Nanobody variants against diaminopimelate epimerase

The target is diaminopimelate epimerase from Bacteriovoracales: MHFYKYSGSGNDFLLVNNLDGKYRPRISYIKNWCKRREGVGADGVIFIENSNEHDYSMRIWNADGSEAEMCGNAARSSIHFAHHILKLGKEKYYFETMNGDYEGRPLEGDMVEVKMTELYDVDKINISDFSTKGALYCNTGVPHAVIQVNNVEDINIHSLGRMIRNDVRFPNGTNVDFLEVVDHKNQVIKLRVYERGVEDETLCCGTGIMAAAVTCRKLMGWSGEITVHAKGGKLSAVVDDKLENLYFQGEVKMVFEGQIND

The starting nanobody, numbered sequentially along its chain: QGQLVESGGGLVQPGGSLRLSCADAGSTIDYISMGWYRQAPGKERELVARIFDDGRTKYADFVKGRFTISRDNAKSTLYLQMNSLKPEDTAMYYCAKITGPRNGMYKYYWGQGTRVTVSA

All structures and effects described here come from computation rather than experiment.

Round 1. What happens with M to Q at position 105, in the binder's CDR3?

Result: The replacement is predicted to diminish binding sharply. M105 rests against target F13 and N62, whereas the variant cannot be placed reliably. A polar amide probably suits that aromatic ring less well than methionine does. The start remains the running best.

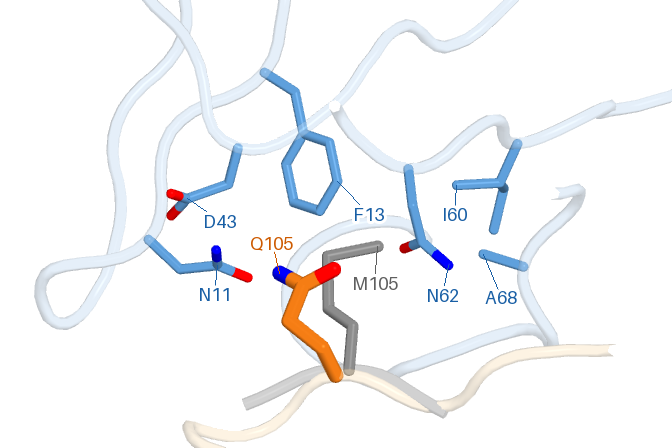
M to Q at position 105 near target F13 and N62, with the old side chain gray, the new one orange and target residues blue. In every panel, a dashed line is a polar contact in that particular model; the text goes by what most predictions agree on, which may be fewer bonds.

Round 2. What about G to P at position 100 with Y to T at position 106, both in CDR3?

Result: The pair is expected to help and enters the running best. Y106 makes a backbone hydrogen bond with target E69; T106 bonds to that backbone too, packs against E69 and adds a backbone bond to target N62. Like glycine, P100 only grazes target R196 and G197, but it may stiffen the loop.

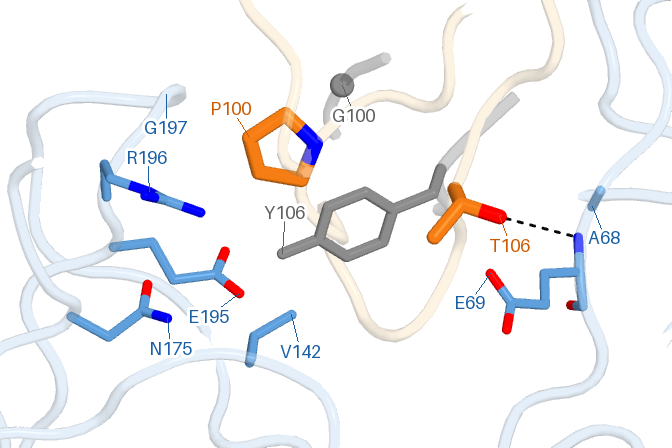
G to P at position 100 and Y to T at position 106, near target E69, R196 and G197.

Round 3. How does I to Y at position 32 fare with R to N at position 102?

Result: Together they are predicted to be very harmful, and both are dropped. I32 in CDR1 touches target V142, and R102 in CDR3 lies against target V198. The variant has no dependable pose. Added bulk or lost reach beside these valines could be responsible.

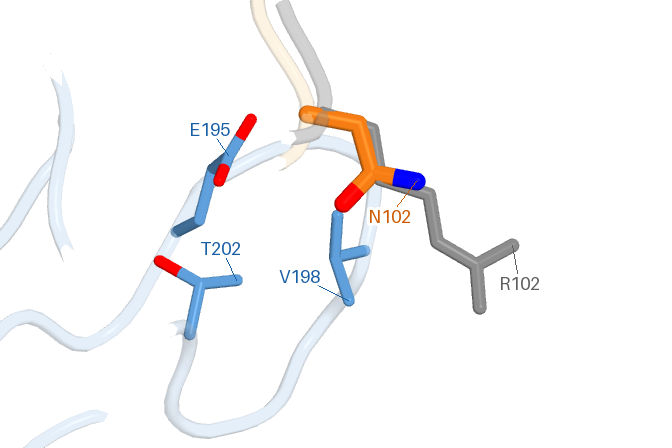
R to N at position 102, near target E195, V198 and T202.

Round 4. What does D to R at position 30, in CDR1, do?

Result: It is predicted to boost binding and is kept. D30 sits near the like-charged target E199, but R30 sits near the like-charged target R165, so charge alone explains little. The benefit may come through binder Y31, which now hydrogen-bonds to R165 and packs against target R196 and G197.

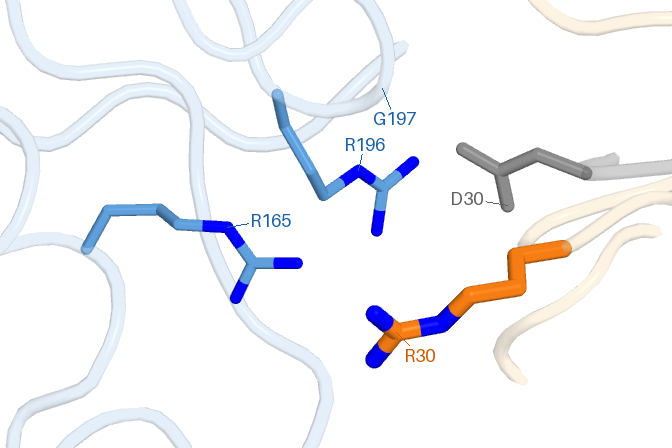
D to R at position 30, near target R165, R196 and G197.

Round 5. What follows from D to S at position 53, in CDR2?

Result: This is expected to hurt badly, so D53 stays. Its carboxylate forms a salt bridge with target R196, which neutral serine cannot reproduce. No convincing complex emerges for the variant, suggesting that this charge pair is an anchor.

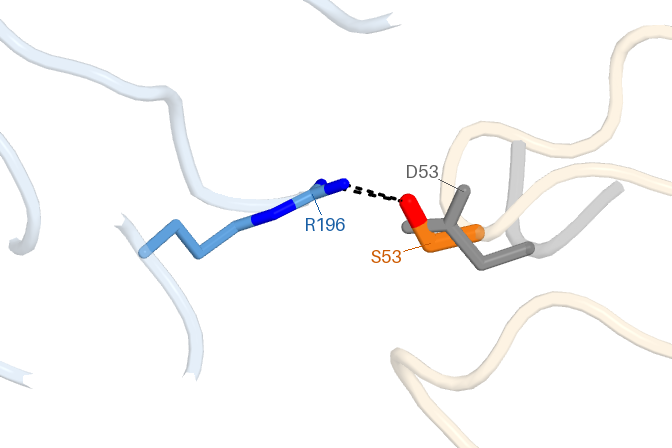
D to S at position 53, beside target R196.

Round 6. And Y to G at position 31, in CDR1?

Result: Binding is predicted to diminish greatly, and Y31 is retained. Glycine has no side chain to bond with target R165 or cover R196 and G197, and it may also loosen the loop. The variant's placement is uncertain.

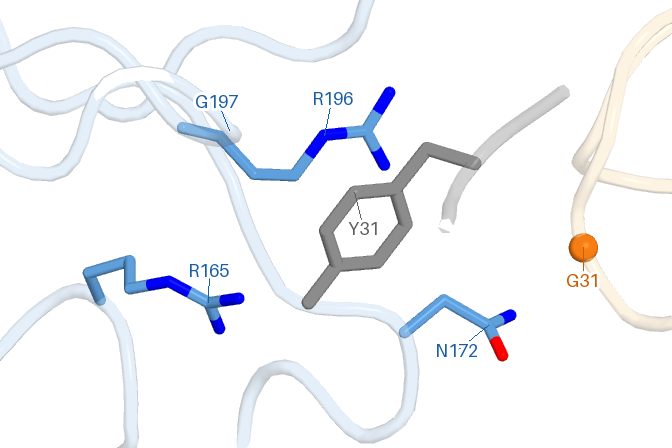
Y to G at position 31, with the variant laid onto the earlier pose near target R165, R196 and G197.

Round 7. What comes of R to D at position 30 with P to Y at position 101?

Result: The combination is predicted to be helpful and becomes the running best. D30 turns the repulsion with target R165 into a salt bridge. Where P101 touches target V142, Y101 packs against target N62 and hydrogen-bonds to D64. Only Y101 separates this design from the lower-ranked one of round 2, so the tyrosine appears useful in itself.

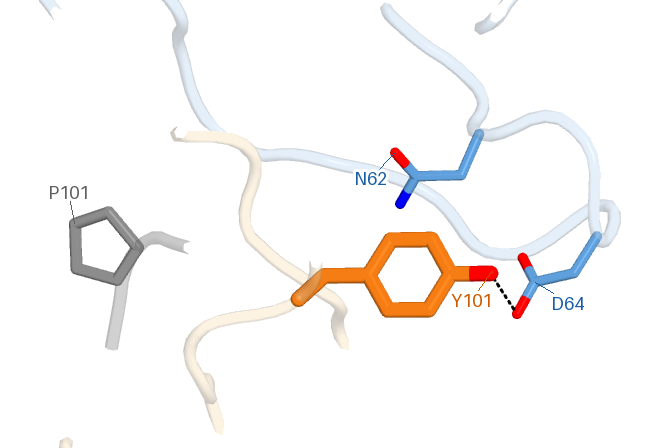
P to Y at position 101, with the old binder laid onto the new pose near target N62 and D64.

Round 8. What is the effect of T to Y at position 106 with Y to S at position 108?

Result: These replacements are expected to hurt, and neither is kept. Y106 still lies against target E69 but lacks threonine's bond to its backbone. S108 keeps the backbone bond to target E67 and adds another hydrogen bond there, yet loses the ring's packing across E67, A68, E69 and M98.

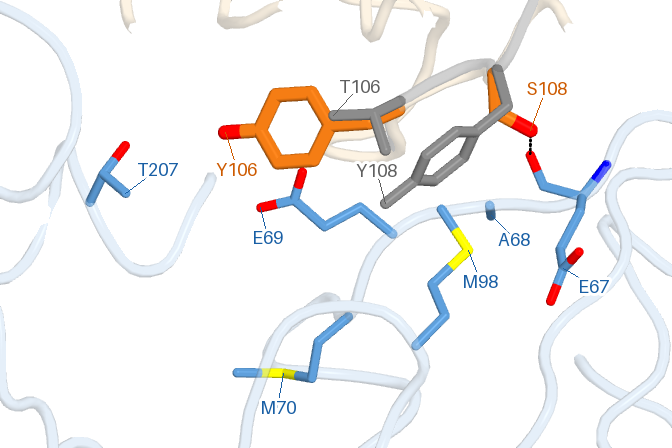
T to Y at position 106 and Y to S at position 108, near target E67, E69 and M98.

Round 9. What does T to Y at position 106 do alone?

Result: It is predicted to be harmless but no improvement, so T106 stays. Here both residues bond with target N62 and the E69 backbone. This points to S108 as the cause of the loss in round 8.

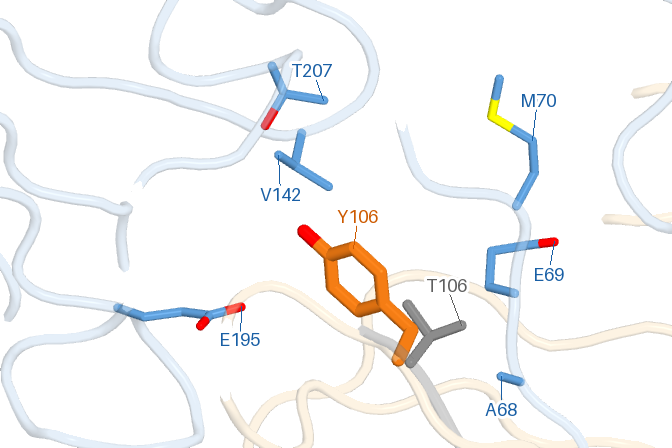
T to Y at position 106, near target A68, E69 and M70.

Round 10. How about T to M at position 106 with Y to H at position 108?

Result: The pair is predicted to diminish binding, leaving the running best unchanged. M106 loses the bond to the backbone of target E69. H108 still packs against target E69 and M98, but no longer against E67 and A68. The smaller ring may matter, though neither replacement is tested alone.

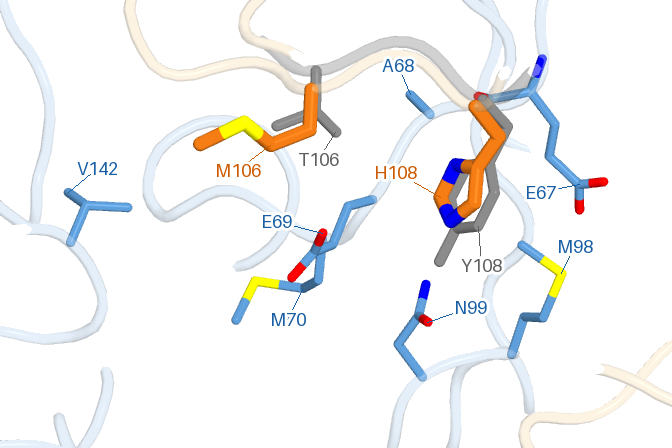
T to M at position 106 and Y to H at position 108, near target E67, E69 and M98.

Round 11. What happens with Y to E at position 31 and N to V at position 103?

Result: This variant is predicted to be harmful and is set aside. E31 merely brushes target R196, whereas Y31 covers R196 and G197. In CDR3, V103 contacts target L203 as N103 does. Lost aromatic packing would fit round 6, but valine may contribute.

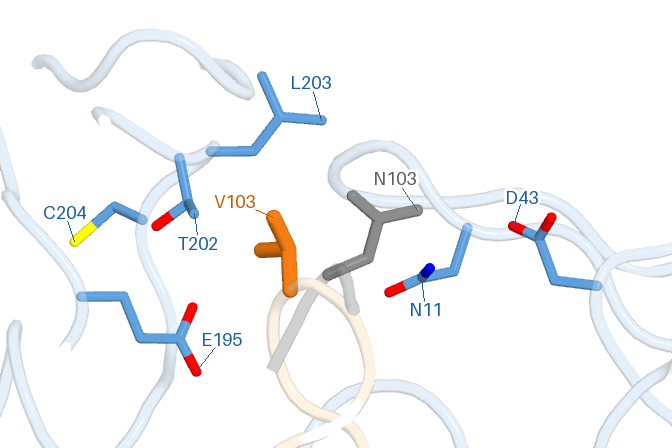
N to V at position 103, near target N11, D43 and L203.

Round 12. How does I to L at position 98, in CDR3, fare?

Result: Leucine is expected to help and is carried forward. Both isomers lie against target E69. Elsewhere, binder D30 and I32 gain packing against target R196 and V142, respectively, while some hydrogen bonds to target M98 and N99 disappear. These contacts do not clearly explain the gain.

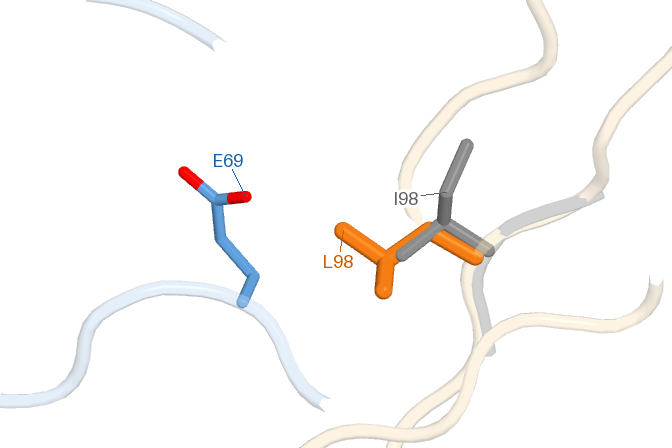
I to L at position 98, beside target E69.

Round 13. What about R to D at position 50 with G to T at position 104?

Result: They are expected to hurt severely, and both are discarded. R50 in CDR2 rests against target N99, while the shorter, acidic D50 makes no lasting contact. G104 bonds through its backbone to target T202; T104 bonds to and touches target C204. Charge reversal or strain in CDR3 could account for the loss.

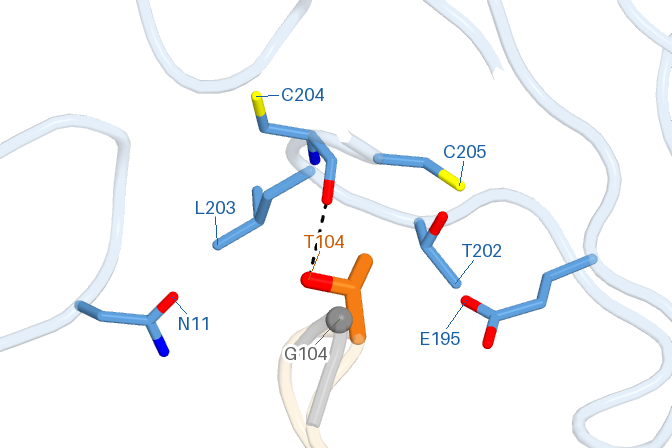
G to T at position 104, near target T202, L203 and C204.

Round 14. What comes of F to M at position 52 with P to I at position 100?

Result: Binding is predicted to diminish, so the running best stands. In CDR2, F52 and M52 alike only skim target G141. I100 keeps proline's contacts with target E195 and G197 and adds R196. The contacts leave the loss unexplained, though proline's rigidity may matter.

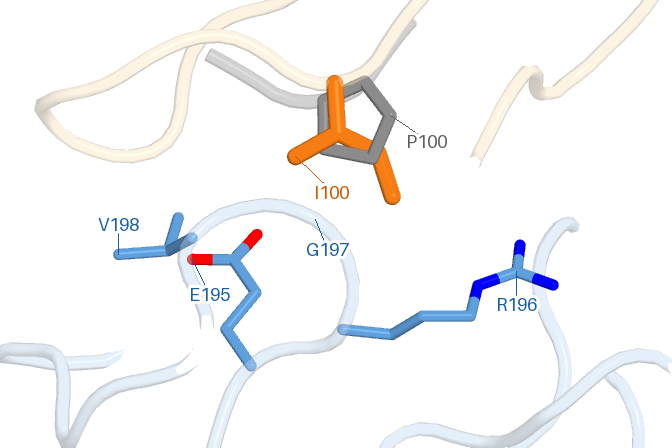
P to I at position 100, near target E195, R196 and G197.

The overall best is the round 12 design, which differs from the start by L98, P100, Y101 and T106. Its interface is modelled with confidence, and it is predicted to bind far better than the start: QGQLVESGGGLVQPGGSLRLSCADAGSTIDYISMGWYRQAPGKERELVARIFDDGRTKYADFVKGRFTISRDNAKSTLYLQMNSLKPEDTAMYYCAKLTPYRNGMTKYYWGQGTRVTVSA

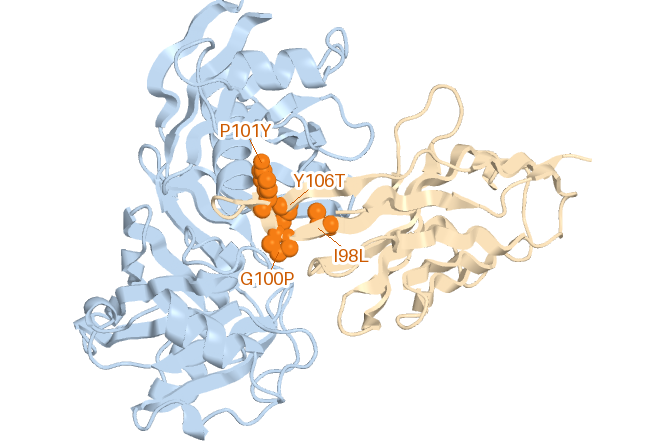
The whole final complex, with the target pale blue, the binder pale orange and side chains that differ from the start as orange spheres.

The predictions favor a binder whose CDR3 carries much of the interface: nonpolar M105 against target F13, aromatic Y101 at target N62 and D64, and the broad ring of Y108 across target E67 to E69 and M98. They prefer leucine to isoleucine at binder position 98, lean toward proline at 100, and accept threonine or tyrosine at 106. Outside CDR3, they favor aromatic Y31 and acidic D53, both against target R196, while the preferred charge at binder position 30 is unsettled.

The predictions argue against a polar amide at binder position 105, a neutral serine at 53, and removing the rings at 31 or 108. The pairs Y32 with N102 and D50 with T104 are also strongly disfavored, although the share of each replacement is unknown.